Q: The target is a DUF424 family protein from Candidatus Thermoplasmatota: MNQEGGDTVSQAKKICIKMYVVGNEIMVAACDAELVGKTLKDGDINFKVSKDFYYDIQGDMKMLEEHLQKATIANLVGERCVKCGVEMGLIMEENILIIDGVPHAQFALMI
The starting binder is a nanobody: DVQLQASGGGSVQAGGSLRLSCVASQNIFFFNPMGWYRQVPGSQRERVALIGVGLTGIAGSVEGRFTISRDNAKNSIYLQMNNLKPEDSAVYYCRALVGRYYWGQGTQVTVSS

Predicted complex (target, then binder):
């Protein structure tokens, strides 16, 4: 009676992050952890939340904020990741794409 | 700012093909979703195709006839348009979907019967 099967709720506050450095760009891909590997479909849109693109480490919202402070480009998927970008003033709400009920947004700083 | 230039339009008879190109001044394409849109005078712009990392979309009216692709080395996306129909006649625009949205200069496609 002491063991429970691991279930979906255990990832509620976690996110996946992958950082890329290409020339002068610091690019951060991040998604809510429960979305990794899922395919989202909404009308003509098909979106695979690829582990290869979004996942190098798993962390919390503070870690995400720290990465986004360094980022010149970001690609964010999920309510928690996108909300972080909005709260930091990096994402405009009108620029959020909703796919299968999941928010997706990007920003790029034009330096 | 990102500057977007669409080209490759022209006149063609129904059943023909055209390839549109959109070139960006900066290397933003491999993270940033890009789209092709079209507009007939007096109508709203409609999205025809969308491409990003893991992200695709193609409007039902052109599915099977139009293909979107990208070449990150040339900072470009393309729209290959096959089996063109008169209803595909429009001004076509490319657009980046990041931060500050910029419409590229449009390119006219005219398909005659």
């Amino acid at each position: 009676m002491n063991q429970e099967g691991g279930d979906t709720v255990s990832q509620a506050k976690k996110i996946c992050i992958k950082m890329y450095v290409v020339g002068n760009e610091i690019m951060v891909a991040a998604c809510d952890a429960e979305l990794v590997g899922k395919t989202l479909k909404d009308g003509d849109i098909n979106f695979k939340v690829s582990k290869d693109f979004y996942y190098d480490i798993q962390g919390d919202m503070k870690m995400l904020e720290e990465h986004l402070q360094k980022a010149t480009i970001a690609n964010l998927v999920g309510e928690r990741c996108v909300k972080c970008g909005v709260e930091m003033g990096l994402i405009m709400e009108e620029n959020i794409l909703i796919i299968d009920g999941v928010p997706h947004a990007q920003f790029a700083l034009m330096i | 700012d990102v500057q977007l230039q669409a080209s490759g339009g022209g006149s063609v008879q129904a059943g023909g093909s055209l390839r549109l190109s959109c070139v960006a001044s900066q290397n933003i394409f491999f993270f940033n979703p890009m789209g092709w849109y079209r507009q007939v005078p007096g109508s709203q712009r409609e999205r025809v195709a969308l491409i990003g990392v893991g992200l695709t979309g193609i409007a039902g009216s052109v599915e099977g006839r139009f293909t979107i692709s990208r070449d990150n080395a040339k900072n470009s996306i393309y729209l290959q348009m096959n089996n063109l129909k008169p209803e595909d006649s429009a001004v076509y625009y490319c657009r980046a979907l990041v931060g500050r949205y910029y419409w590229g200069q449009g390119t006219q496609v005219t398909v005659s019967s």
How does it sit?

A: Numbering each chain sequentially, the binder's CDR1 rests against the target's Met27, Ile73 and Gln106, and CDR3 reaches Asn95 and Ala108. CDR2 pairs backbones with the target's strand at Asn46 and Lys48, while framework Arg47 forms a salt bridge with the target's Asp44. All structures and outcomes here are computed, with no experiment behind them.

Q: The first mutant has isoleucine in place of Val53 and threonine in place of Gly54. Those binder residues respectively pack against the target's Phe53 and bond to its Lys48 backbone. What happens?

A: It comes out behind in the prediction. Both contacts persist, and threonine adds packing on the target's Phe47, Phe53 and Tyr54. But the pose shifts and CDR1 loses hydrophobic contacts, which may outweigh the gain.

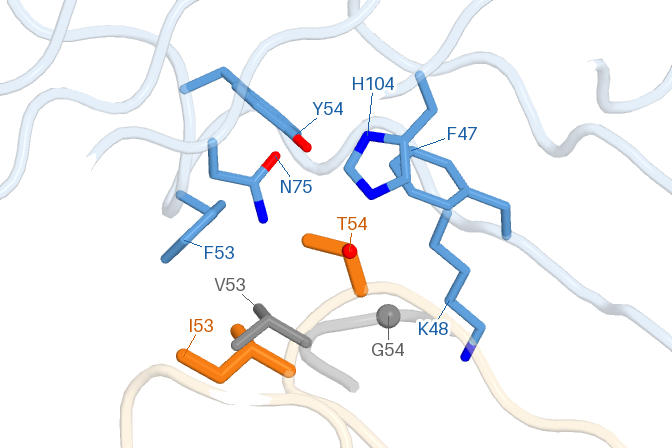
Substitutions at binder positions 53 and 54 near the target's Phe47, Phe53 and Tyr54, with old side chains gray, new ones orange and target residues blue. These views use one predicted model apiece and draw its polar contacts as dashes; the text follows the consensus of the predictions, so the two can differ.

Q: What about asparagine in place of Thr56, backbone-bonded to the target's Asn46, and glutamine in place of Val98, which rests on its Ala108?

A: The modelled interface deteriorates sharply, leaving no reliable pose. Asparagine suits strands less than threonine does, and glutamine puts a polar group on a hydrophobic contact, so either could be responsible.

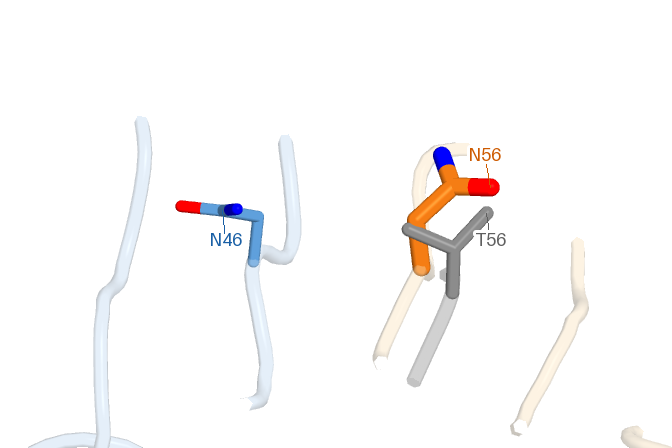
Asparagine in place of Thr56, beside the target's Asn46.

Q: And tyrosine in place of Gly54, the partner of the target's Lys48, with serine in place of Tyr101, which packs and hydrogen-bonds at its Asn95?

A: This one falls behind the starting design in the prediction. Tyr54 keeps the backbone bond and lies against the target's Lys48 and Ser50, but little Ser101 only grazes Asn95, possibly the costlier change.

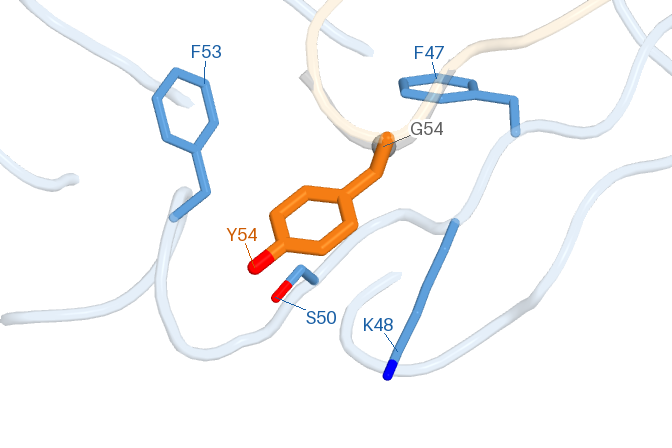
Tyrosine in place of Gly54, near the target's Lys48 and Ser50.

Q: Binder Leu55 packs against the target's Phe47, and Ile58's backbone bonds to its Asp44. Suppose tyrosine goes in place of Leu55 and histidine in place of Ile58?

A: The mutant comes out far behind, with no dependable placement predicted. Two more polar, ring-bearing side chains may disrupt CDR2's fit along the strand.

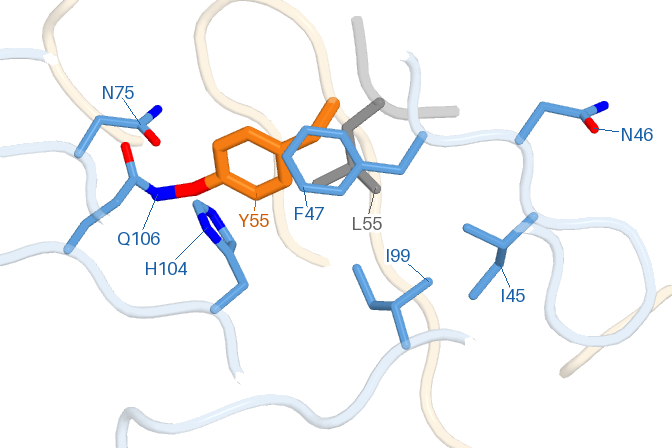
Tyrosine in place of Leu55, near the target's Ile45 and Phe47.

Q: How about isoleucine in place of Val53, against the target's Phe53, with phenylalanine in place of Leu97, which brushes its Gln106?

A: There is a steep deterioration, and the modelled pose becomes uncertain. Ile53 has appeared in a defined pose before, so suspicion leans toward the bulkier ring in CDR3.

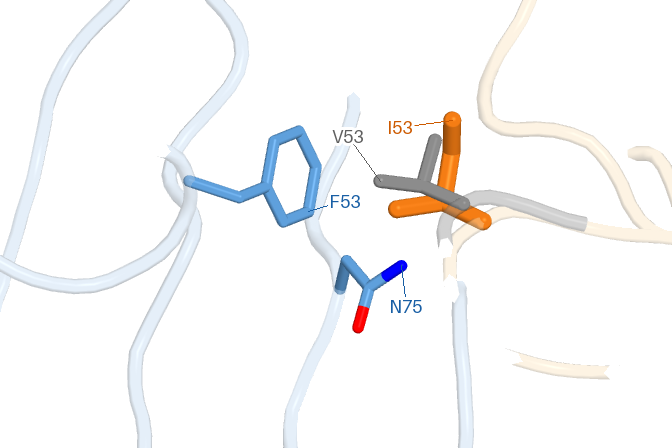
Isoleucine in place of Val53, near the target's Phe53 and Asn75.

Q: Take arginine in place of Gly54, at the backbone bond to the target's Lys48, and leucine in place of Ala59, just touching its Asp44. What then?

A: The prediction puts it far behind, without a trustworthy pose. Arginine brings positive charge near a target lysine, which might be unfavorable, though leucine could contribute too.

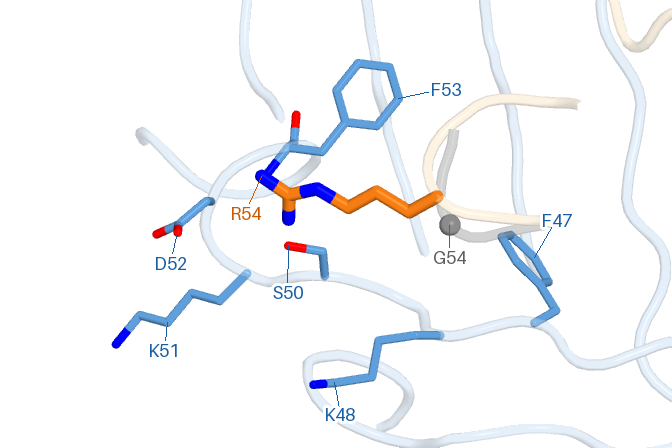
Arginine in place of Gly54, overlaid on the earlier pose near the target's Lys48 and Asp52.

Q: What of leucine in place of Pro33, which packs on the target's Gln106, together with isoleucine in place of Val53, against its Phe53?

A: The modelled interface improves, and this becomes the current lead. Leu33 packs against the target's Leu97 and makes a backbone hydrogen bond to its Gln106, while Ile53 keeps its contact. Replacing proline frees a backbone NH and loosens the loop, which may help, but neither substitution is tested alone.

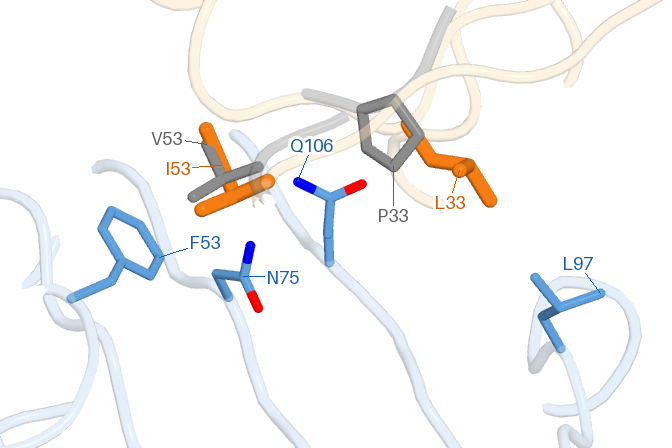
Leucine in place of Pro33 and isoleucine in place of Val53, with the target's Phe53, Leu97 and Gln106.

Q: On that lead, what about leucine in place of Gly54, bonded to the target's Lys48, and arginine in place of Gly57, which skims its Asp44 and Ile45?

A: It lands far behind in the prediction, and no pose is convincing. Losing both glycines may leave CDR2 short of room or flexibility.

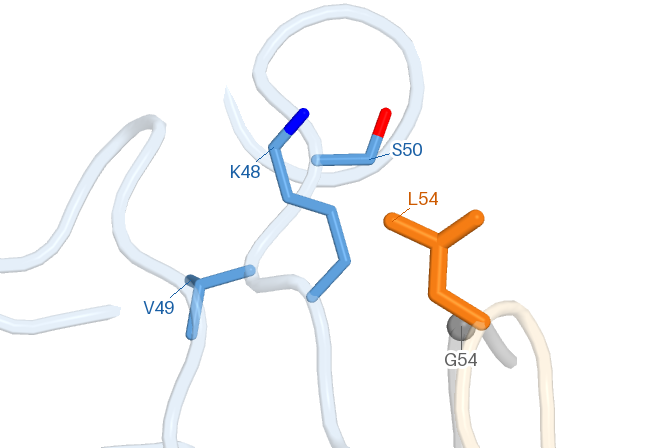
Leucine in place of Gly54, overlaid on the earlier pose near the target's Lys48 and Ser50.

Q: Binder Phe31 now packs on the target's Met27 and Phe53 and backbone-bonds to its Gln106. What follows from methionine in place of Phe31, plus threonine in place of Gly54, opposite the target's Lys48?

A: This mutant comes out ahead in the prediction and takes over as the current lead. Thr54 keeps the backbone bond and packs against the target's Phe47, Phe53 and Tyr54. Met31 makes little contact, but binder Phe30 gains the target's Ala108 and Ile111, and Asn32 hydrogen-bonds to its His104. Since the first mutant also had Thr54, its value may depend on how CDR1 settles.

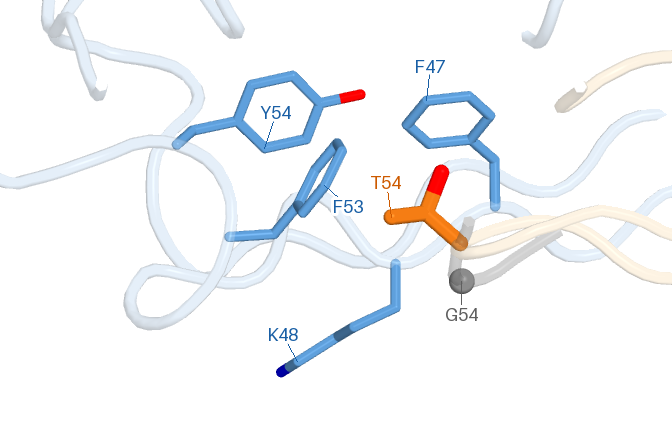
Threonine in place of Gly54, among the target's Phe47, Phe53 and Tyr54.

Q: Phe30 now sits among the target's Ile73, Ala108, Met110 and Ile111. What about isoleucine in place of Phe30, and methionine in place of Thr54 at that aromatic cluster?

A: The modelled interface deteriorates badly, with no credible pose. Isoleucine may not span the ring's patch, and methionine may be a poor fit for threonine's niche.

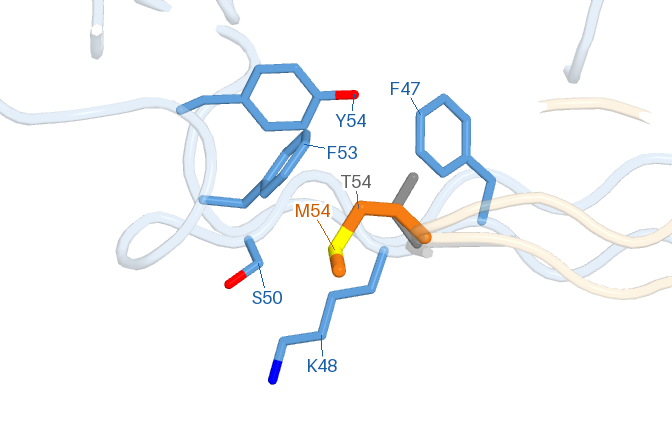
Methionine in place of Thr54, near the target's Phe47, Phe53 and Tyr54.

Q: And valine in place of Thr54, at the same cluster, with asparagine in place of Thr56, paired with the target's Asn46?

A: It trails the current lead by a wide margin in the prediction. Both positions keep their contacts, so local interactions don't explain it. Farther off, binder Phe30 leaves the target's Ala108 and Ile111, which may matter more.

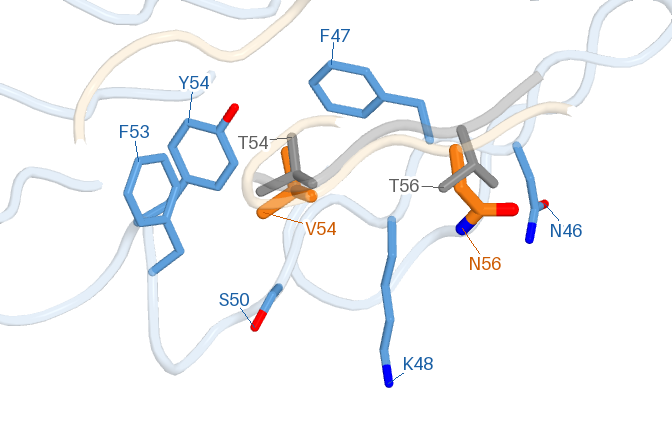
Valine in place of Thr54 and asparagine in place of Thr56, along the target's Asn46 to Lys48.

Q: Binder Asn32 bonds to the target's His104 and Gln106, and Gly99 uses its backbone to bond to Asn95 and Gln106. What does tyrosine in place of Asn32 do, with aspartate in place of Gly99?

A: The modelled interface deteriorates greatly. Tyr32 still bonds to His104, but both backbone bonds to Gln106 disappear, and Asp99 only brushes Asn95 and Ala108. Binder Phe30 again loses Ala108 and Ile111. The larger side chains may prevent the loops from seating closely.

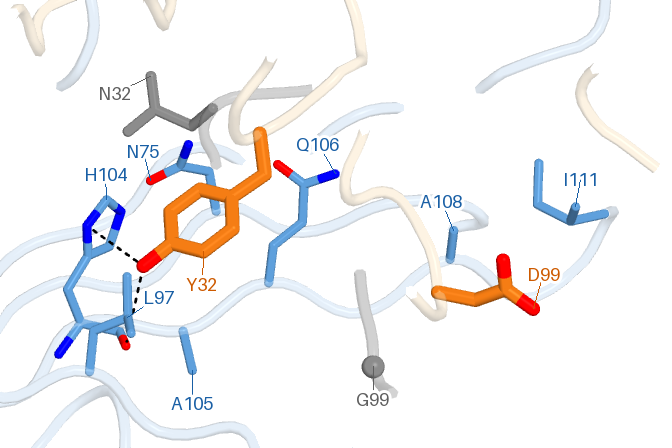
Tyrosine in place of Asn32 and aspartate in place of Gly99, near the target's His104, Gln106 and Ala108.

Q: What if isoleucine goes in place of Phe29, on the target's Val22, and leucine in place of Phe30, on its patch around Ile73?

A: The mutant finishes far behind in the prediction, lacking a reliable pose. Both replacements are hydrophobic, suggesting that size and shape matter here too.

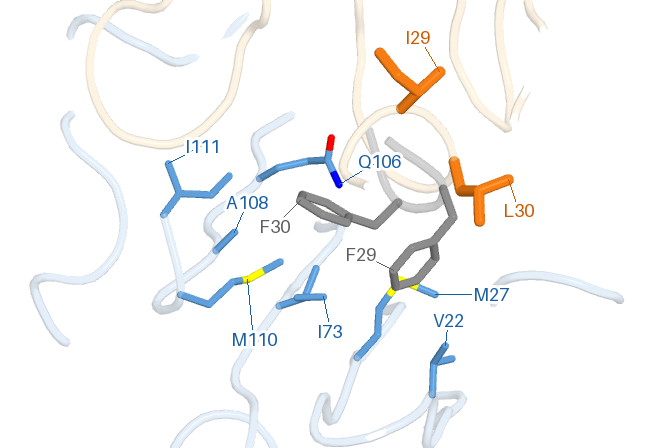
Isoleucine in place of Phe29 and leucine in place of Phe30, overlaid on the earlier pose near the target's Val22, Ile73 and Ile111.

Q: Consider tyrosine in place of Asn32, the partner of the target's His104 and Gln106, with arginine in place of Leu50, which packs on its Ile45. How does that fare?

A: A large deterioration is predicted, even though Arg50 keeps Ile45 and adds a salt bridge to the target's Asp44. Tyr32 again lacks the backbone bond to Gln106, and Phe30 loses the same contacts. That repetition points toward the tyrosine without isolating it.

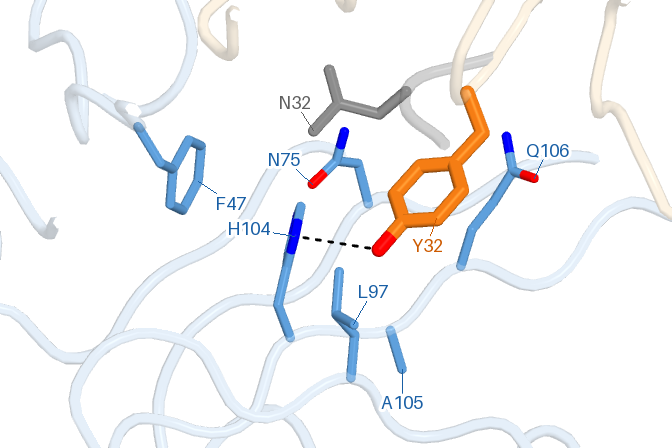
Tyrosine in place of Asn32, beside the target's His104 and Gln106.

Q: What about tyrosine in place of Leu33, now against the target's His104, and serine in place of Arg100, at the fringe of its Asn95?

A: The modelled interface improves, making this the current lead. Tyr33 packs on the target's Leu97, as the binder's own Leu97 now does, while Ser100 stays peripheral. Better coverage of that hydrophobic side chain may explain the gain, though removing arginine could also help.

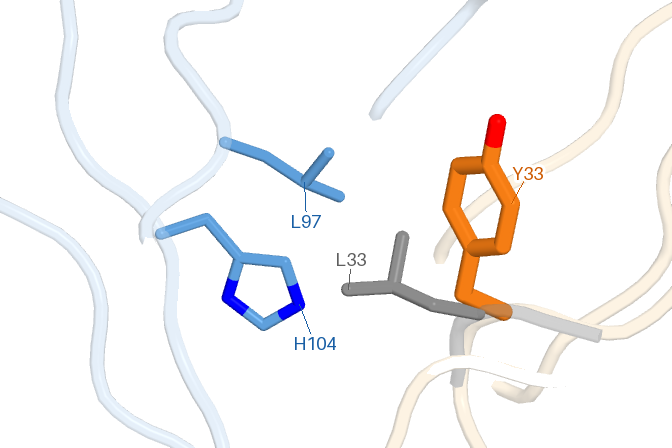
Tyrosine in place of Leu33, with the target's Leu97 and His104.

Q: And alanine in place of Phe30, on the target's Ile73 patch, with valine in place of Ile58, lightly touching its Asp44?

A: That comes out far behind in the prediction, with the pose unresolved. A methyl group probably cannot cover the surface that the ring does.

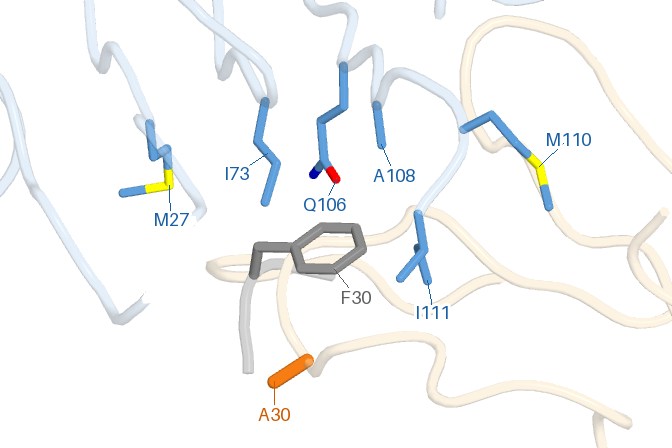
Alanine in place of Phe30, near the target's Ile73, Ala108, Met110 and Ile111.

Q: How does proline in place of Leu50, against the target's Ile45, go with glycine in place of Ala59, at the edge of its Asp44?

A: The modelled interface deteriorates severely, and no firm pose emerges. Proline may distort the binder strand leading into CDR2, and glycine may loosen it further along.

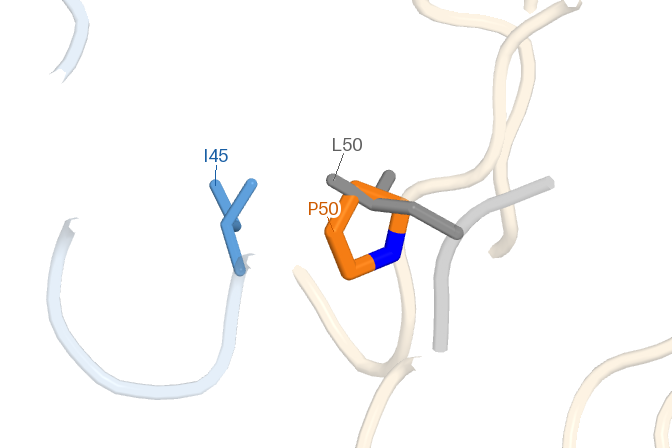
Proline in place of Leu50, beside the target's Ile45.

Q: What about tyrosine in place of Phe30, on the target's Ile73 patch, and phenylalanine in place of Leu97, which packs on its Asn95 and Leu97?

A: The prediction leaves it far behind. Tyr30 retains Ile73 and the backbone bond to Gln106 but loses Ala108, Met110 and Ile111, while Phe97 keeps only Asn95. The added hydroxyl may suit that hydrophobic patch poorly, though the second ring could share the blame.

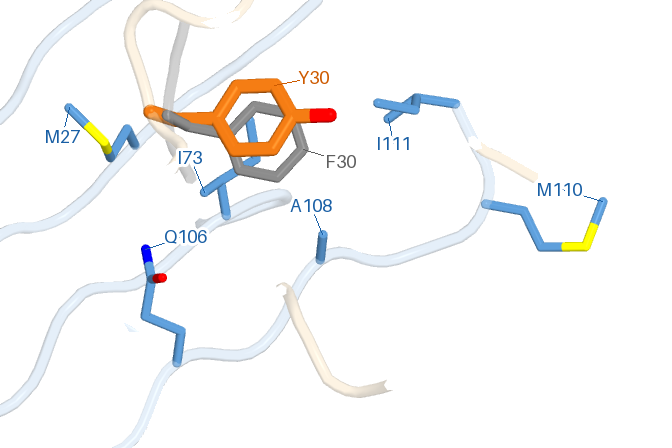
Tyrosine in place of Phe30, near the target's Ile73, Gln106 and Ile111.

Q: And serine in place of Thr56, paired with the target's Asn46, with proline in place of Gly57, close to its Asp44 and Ile45?

A: It drops far behind in the prediction, with no secure pose. Proline restricts the backbone and removes an NH, which could upset the neighboring strand pairing.

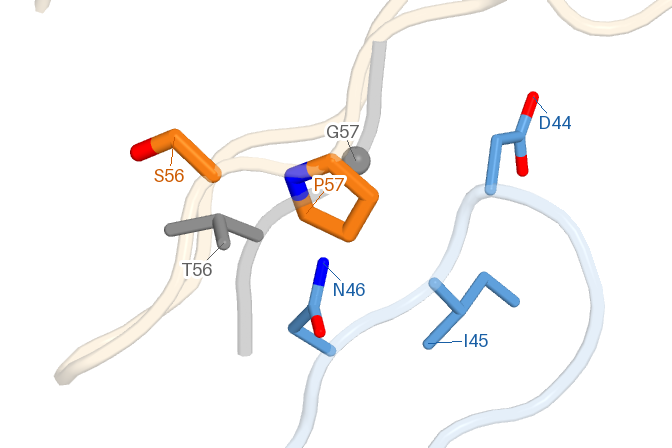
Serine in place of Thr56 and proline in place of Gly57, overlaid on the earlier pose near the target's Asp44 to Asn46.

Q: Which design is best overall?

A: The one carrying Met31, Tyr33, Ile53, Thr54 and Ser100 comes out far ahead of the start, with a confidently predicted interface.
Its sequence is: DVQLQASGGGSVQAGGSLRLSCVASQNIFFMNYMGWYRQVPGSQRERVALIGITLTGIAGSVEGRFTISRDNAKNSIYLQMNNLKPEDSAVYYCRALVGSYYWGQGTQVTVSS

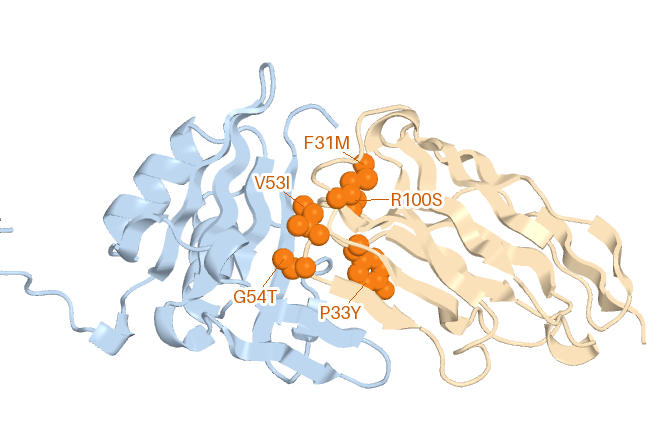
The final complex, with the target pale blue, the binder pale orange and the changed side chains as orange spheres.

Q: What does this target want from a binder?

A: The predictions favor hydrophobic packing anchored by backbone hydrogen bonds, although paired substitutions leave individual contributions uncertain. In CDR1, they favor Phe30 on the target's Ile73, Ala108, Met110 and Ile111, with Phe29 alongside, compact Asn32 bonding to His104 and Gln106, and Tyr33 covering the target's Leu97.

In CDR2, they favor Thr54 and Thr56 pairing with the target's strand, with Thr54 also meeting its aromatic cluster. Aliphatic Leu50, Ile53 and Leu55 pack against the target's Ile45, Phe53 and Phe47, and framework Arg47 pairs with its Asp44. In CDR3, binder Leu97 and Val98 supply packing, while Gly99 brings its backbone up to the target's Asn95 and Gln106.

The modelled results argue against replacing the binder's Phe30 or Gly57, long side chains at 54, aromatic rings at 32 or 97, asparagine at 56, and proline at 50. A new local contact, even a salt bridge, can come with a poorer predicted interface when CDR1 slips off its hydrophobic patch.